Variants of a nanobody designed against an Actinokineospora carrier domain-containing protein

Target, a carrier domain-containing protein from Actinokineospora (possibly a single domain of it): MCISHEIAGMVRQVAQSCGGQVPEIGPNATLEGDLRFDSVDLAALQAALARRFGPGVDLPAHVNSLPLEAIIGLTVADVVDHVRAAVAG

Starting nanobody (VHH): EVQLVESGGGLVKPGGSLRLSCAASGFTGVFAVDAWFRQAPGKEREFVSKISFLGYTKYADSVKGRFTISRDNAKNSLYLQMNSLRAEDTAVYYCARIFLEISTLVEIWGQGTLVTVSS

Co-folded model of the target and the binder:
Amino acid sequence: MCISHEIAGMVRQVAQSCGGQVPEIGPNATLEGDLRFDSVDLAALQAALARRFGPGVDLPAHVNSLPLEAIIGLTVADVVDHVRAAVAG
Amino acid sequence: EVQLVESGGGLVKPGGSLRLSCAASGFTGVFAVDAWFRQAPGKEREFVSKISFLGYTKYADSVKGRFTISRDNAKNSLYLQMNSLRAEDTAVYYCARIFLEISTLVEIWGQGTLVTVSS
């Protein structure tokens, strides 16, 4: 089981919901800067994560706990790390 | 508390211009987005334009090239410059701020400002 592969797929699906071309999504892609996620996109990603991994995954709550620079720099890898930590507990 | 108040609507002839303003107070954050929507009589509210925290803009195809969204962070104000107006742009225009409060998607809407494009 590769959680990172599943999550990258979810991120791609959310990015594609805007009807544009989606760039290659690597672990260092930032949600805000590279993928241009807004709160609607983050909510869609959270819904997908909670559906797959359970309600213990709360990406918005995690983001709310971060300083501004960390939020701007939040990457796909950071999302994966958060999910791994949430499901391990 | 976030509050949004639109202004600048009115009657204008086809081909004319209007600038809508939205006075906002309260929170803005990295994933928050400011947007304009519109609703013509008998139709569903439709997306017009949005601007992200970092300034990335997006436009509905029907307004692309004619409308420009902007934001003045110092004044907490959102703007929509509407040029080359057409009869089909007639609608009530709403500004909105969309953000996440904890895990809940919150949409705050203004009361709307009427734009009428008529000969």

The site was a largely helical target surface around the Arg36–Asp38 loop, where acidic Glu32 and Asp38 lay among nonpolar residues such as Val40, Leu42 and Ile71. Numbering is sequential along each chain, without an antibody scheme. All structures and outcomes were computed, so every statement about binding is a prediction from a modeled interface. All mutations were in the nanobody, and each variant was compared with the best so far, called the working design.

F99S replaced a CDR3 phenylalanine that only grazed target Ser39. The variant ranked worse and could not be placed reliably on the target. So marginal a contact did not explain the loss, although the ring may have supported the loop's shape.

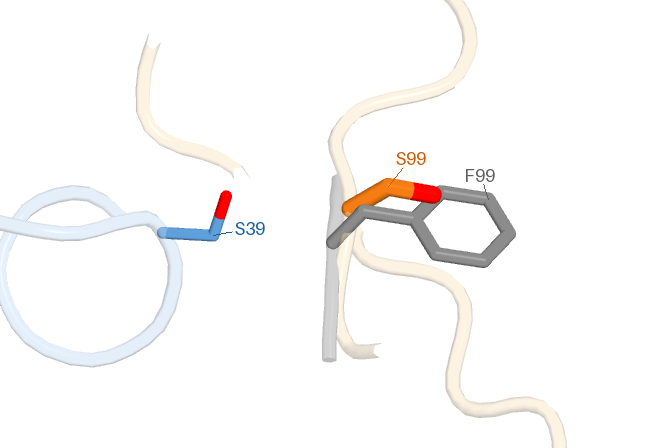
F99S beside target Ser39, with the old side chain in gray, the new one in orange and target residues in blue. Here and below, any dashes link polar atoms that lie close in one sampled model; the discussion ignores those that don't recur across predictions.

V30Y was combined with T104G. In CDR1, Val30 lay against target Glu32, Ile71 and Ile72, while Thr104 in CDR3 had no lasting contact. The pair was expected to hurt, and no dependable pose emerged. Crowding by tyrosine or loosening of CDR3 by glycine could have been responsible.

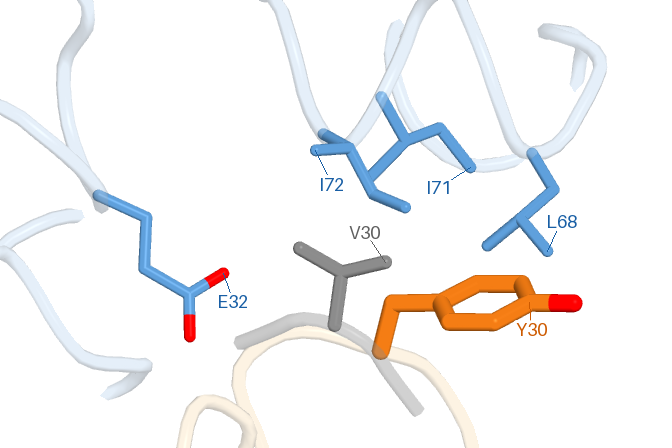
V30Y with target Glu32, Leu68, Ile71 and Ile72.

Y56T removed a CDR2 ring that rested on target Arg36. It ranked worse, with an uncertain binding mode. Threonine probably could not replace the broad face that an aromatic ring offers to arginine.

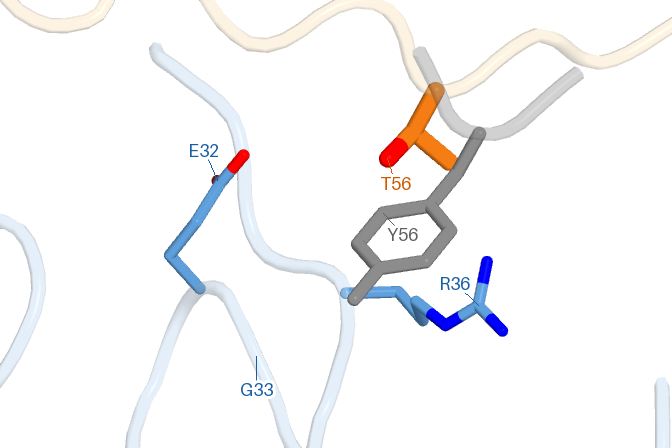
Y56T with target Glu32, Gly33 and Arg36.

L54R changed a CDR2 leucine in contact with target Glu32. This variant ranked better and became the working design. Arg54 kept that contact, added a salt bridge to Glu32 and reached target Ile72, although binder Leu105 lost touch with target Ala43. A long, positive side chain apparently suited this mixture of acidic and nonpolar surface.

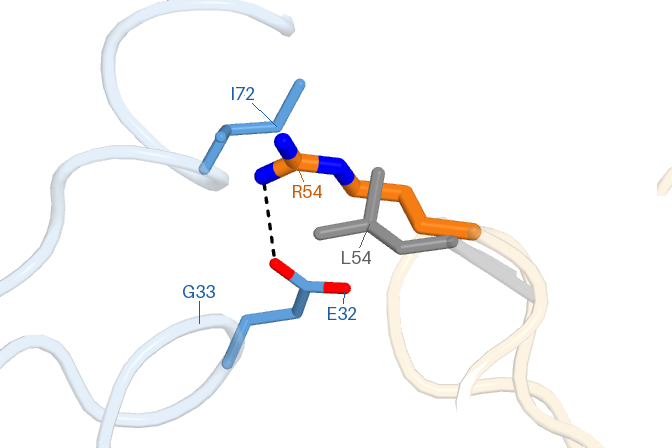
L54R with target Glu32, Gly33 and Ile72.

L100F enlarged a CDR3 residue that touched target Ser39 and Leu42 and made a backbone hydrogen bond to Ser39. It ranked far better and was carried forward. Phe100 covered target Ser39, Leu42, Ala43 and Pro60, and this wider nonpolar coverage likely outweighed the loss of the hydrogen bond. Nearby, binder Ile102 gained contact with target Ala61, and binder Leu105 traded target Val40 for Ala43.

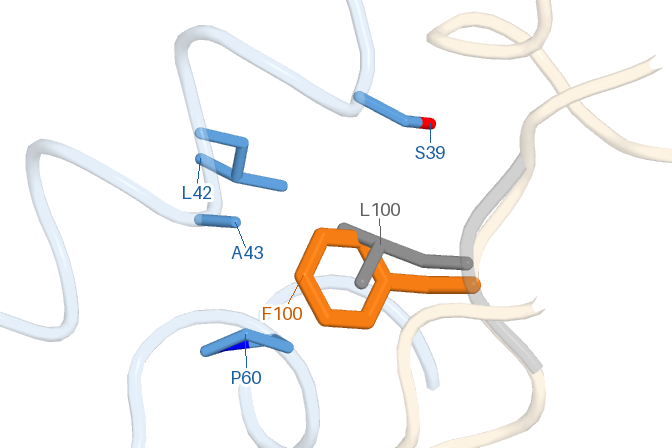
L100F with target Ser39, Leu42, Ala43 and Pro60.

V30I lengthened the side chain facing target Glu32, Ile71 and Ile72. The ranking was essentially unchanged, and valine was retained. Ile30 also reached target Leu68, suggesting room for a small extension but little reward for it.

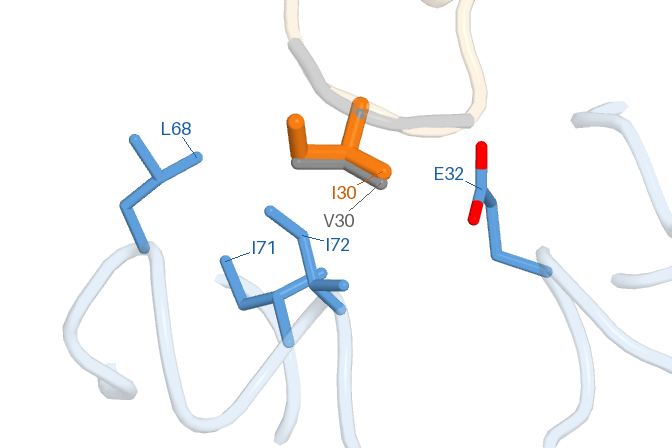
V30I with target Glu32, Leu68, Ile71 and Ile72.

F31W and K50Y were made together. Phe31 in CDR1 sat among target Leu31, Glu32, Phe37, Asp38, Leu42, Val63 and Ile71, with its backbone hydrogen-bonded to Ser39, while Lys50 in CDR2 formed a salt bridge with target Asp38. The variant ranked far worse and had no credible pose. Tryptophan may have overfilled the pocket, and tyrosine removed a complementary charge, but these effects could not be separated.

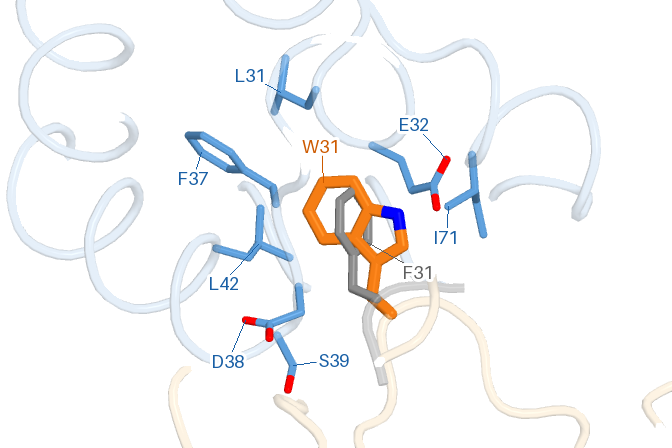
F31W with target Leu31, Glu32, Phe37, Asp38, Ser39, Leu42 and Ile71.

R54P replaced the arginine that paired with target Glu32 and touched Ile72. The mutation was expected to hurt. Pro54 still met Glu32 but, like the original leucine, lacked the salt bridge and the reach to Ile72, which plausibly explained the decline.

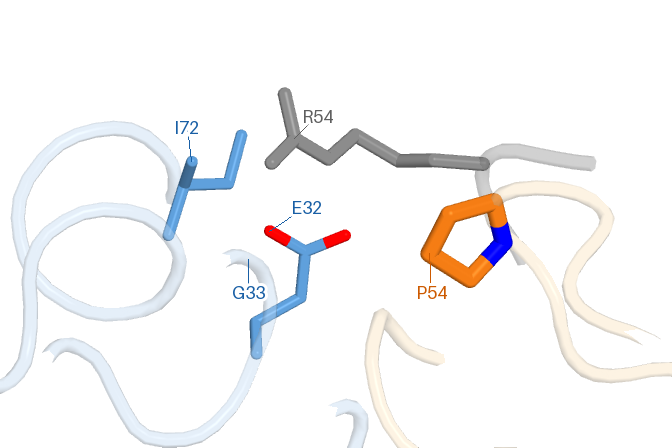
R54P with target Glu32, Gly33 and Ile72.

L105H altered a CDR3 leucine lying against target Ser39 and Ala43. It ranked far worse. His105 kept only the Ala43 contact, and its polar ring was perhaps a poor substitute for leucine's hydrocarbon surface.

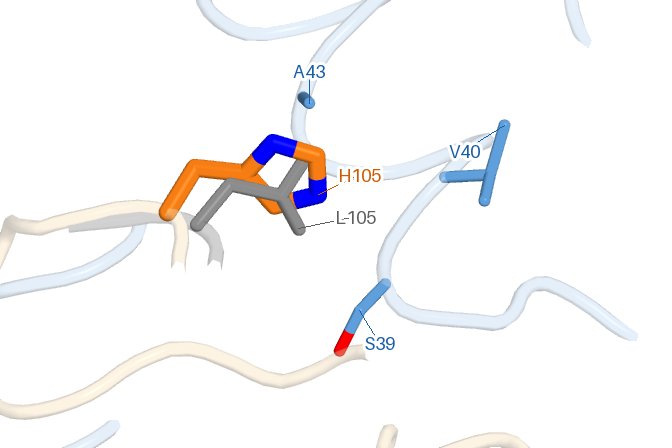
L105H with target Ser39, Val40 and Ala43.

Y56R put a positive charge where tyrosine had contacted target Gly33 and Arg36. The result ranked far worse. In a shifted pose, Arg56 touched target Cys18 and Arg36 and hydrogen-bonded to the Arg36 backbone, and both it and binder Lys50 formed salt bridges with target Asp41. However, binder Val30, Lys58 and Ile98 lost their respective contacts with target Glu32, Cys18 and Val40. The new charge pairs seemingly came at the expense of the overall fit.

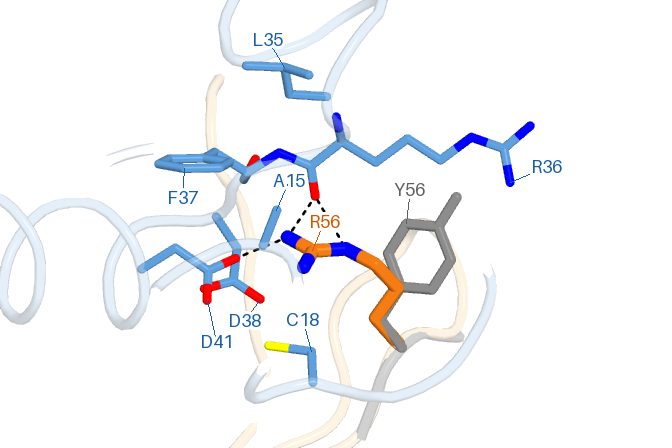
Y56R with target residues including Cys18, Arg36 and Asp41, with the old binder laid onto the new pose.

F99N substituted an amide for the ring that brushed target Ser39. It was expected to hurt substantially. Asn99 remained just as peripheral, but binder Leu105 lost contact with target Ala43. Together with F99S, this suggested that Phe99 helped to organize CDR3 in a way that small polar residues could not.

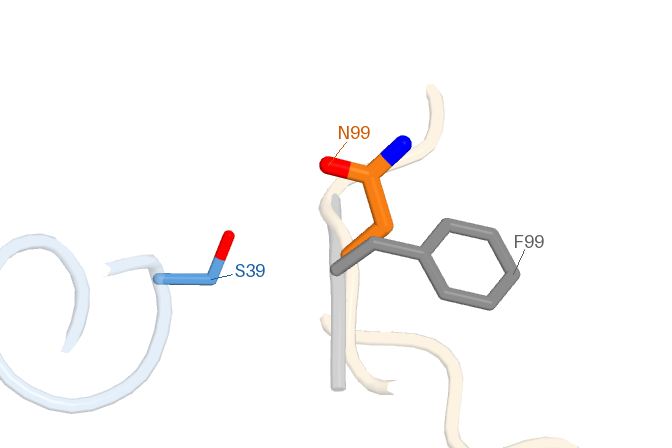
F99N beside target Ser39.

F31I with R54A shrank both the ring enclosed by target residues such as Phe37, Leu42 and Ile71 and the arginine bridged to target Glu32. This combination ranked far worse, and its placement was unresolved. Poorer pocket filling, the missing charge or both may have contributed.

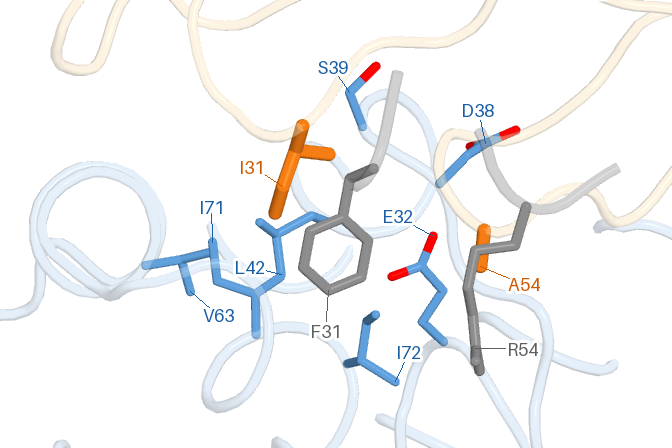
F31I and R54A with target Glu32, Asp38, Ser39, Leu42, Val63, Ile71 and Ile72.

A32Y was paired with L105S. Ala32 in CDR1 scarcely reached target Ser39, whereas binder Leu105 contacted target Ser39 and Ala43. The variant ranked far worse and yielded no trustworthy complex. Added bulk at position 32 and lost nonpolar surface at 105 were both possible causes.

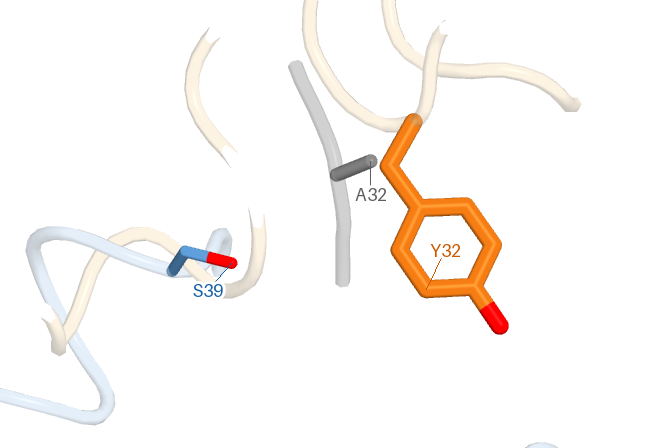
A32Y beside target Ser39, with the variant laid onto the earlier design's pose.

I98F and L105Y introduced rings into CDR3, where Ile98 had touched target Val40 and Leu105 had touched target Ser39 and Ala43. The pair was expected to help, and both mutations entered the working design. Phe98 stayed on Val40, while Tyr105 spanned Ser39, Val40 and Ala43. The rings may have covered this helical patch more fully, although neither mutation was assessed alone.

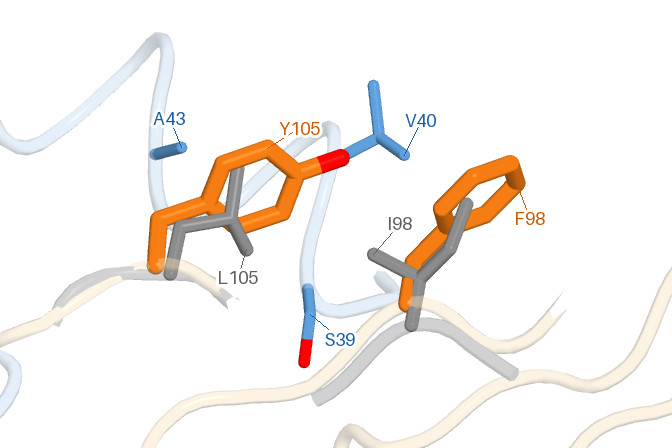
I98F and L105Y with target Ser39, Val40 and Ala43.

A32L and I102L changed the alanine skirting target Ser39 and a CDR3 isoleucine that now rested on target Asn64. The variant ranked worse. Leu32 gained no firm contact, and Leu102 only brushed target Pro60 and Asn64. Binder Phe31 gained packing against target Ser39, while binder Ser103 exchanged its hydrogen bond to target Asp58 for contacts with Pro60 and Ala61. That lost bond and the looser fit at 102 may have mattered, but neither mutation could be singled out.

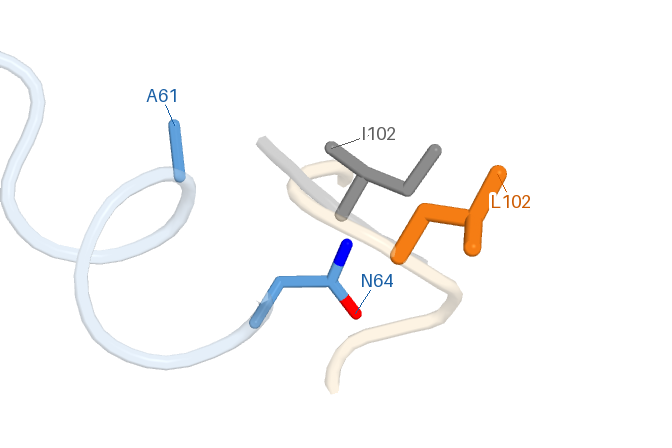
I102L with target Ala61 and Asn64.

V30Y was next combined with V33P in CDR1. Val30 had contacted target Glu32, Leu68, Ile71 and Ile72, and Val33 had contacted target Asp38. The pair ranked far worse, with no well-defined pose. Both Tyr30 variants were consistent with limited room there, but each carried another mutation, and proline could itself have distorted the backbone.

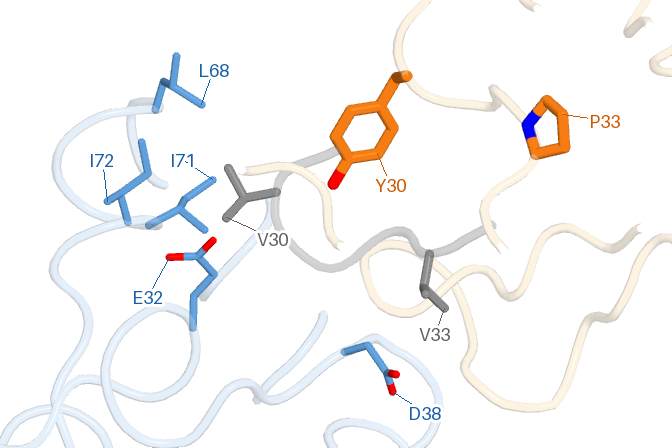
V30Y and V33P with target Glu32, Asp38, Leu68, Ile71 and Ile72, with the variant laid onto the earlier design's pose.

K50I replaced the lysine paired with target Asp38. It was expected to hurt greatly, and the nanobody could not be positioned with confidence. Isoleucine cannot form a salt bridge, so this single mutation pointed to the importance of the charge pair, in agreement with the variant containing K50Y.

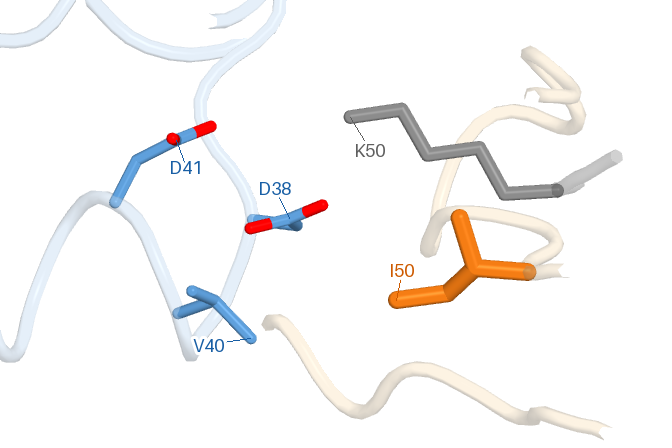
K50I with target Asp38, Val40 and Asp41.

The best design overall carried L54R, I98F, L100F and L105Y. It ranked far better than the start, and its interface was predicted with confidence.

Final nanobody: EVQLVESGGGLVKPGGSLRLSCAASGFTGVFAVDAWFRQAPGKEREFVSKISFRGYTKYADSVKGRFTISRDNAKNSLYLQMNSLRAEDTAVYYCARFFFEISTYVEIWGQGTLVTVSS

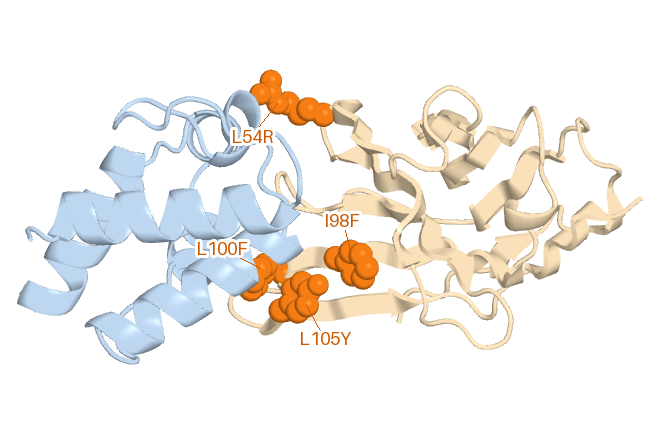
The final complex, with the target in pale blue, the binder in pale orange and side chains that differ from the start as orange spheres.

Against this target, the predictions favored a central phenylalanine at binder position 31, seated among target Leu31, Phe37, Leu42, Val63 and Ile71, with valine or isoleucine beside it at 30. In CDR2 they favored Lys50 and Arg54 opposite target Asp38 and Glu32, and Tyr56 against target Arg36. In CDR3 they favored aromatic coverage of target Ser39, Val40, Leu42, Ala43 and Pro60, most clearly through Phe100 and also through Phe98 and Tyr105 as a pair. Phe99 was worth keeping despite its minimal contact.

The predictions disfavored uncharged replacements at binder positions 50 and 54, small polar residues at 99, histidine at 105, and threonine or arginine at 56, even when arginine brought new salt bridges. Replacing Phe31 or placing bulky residues at 30 or 32 also appeared unfavorable, although that evidence came only from paired mutations.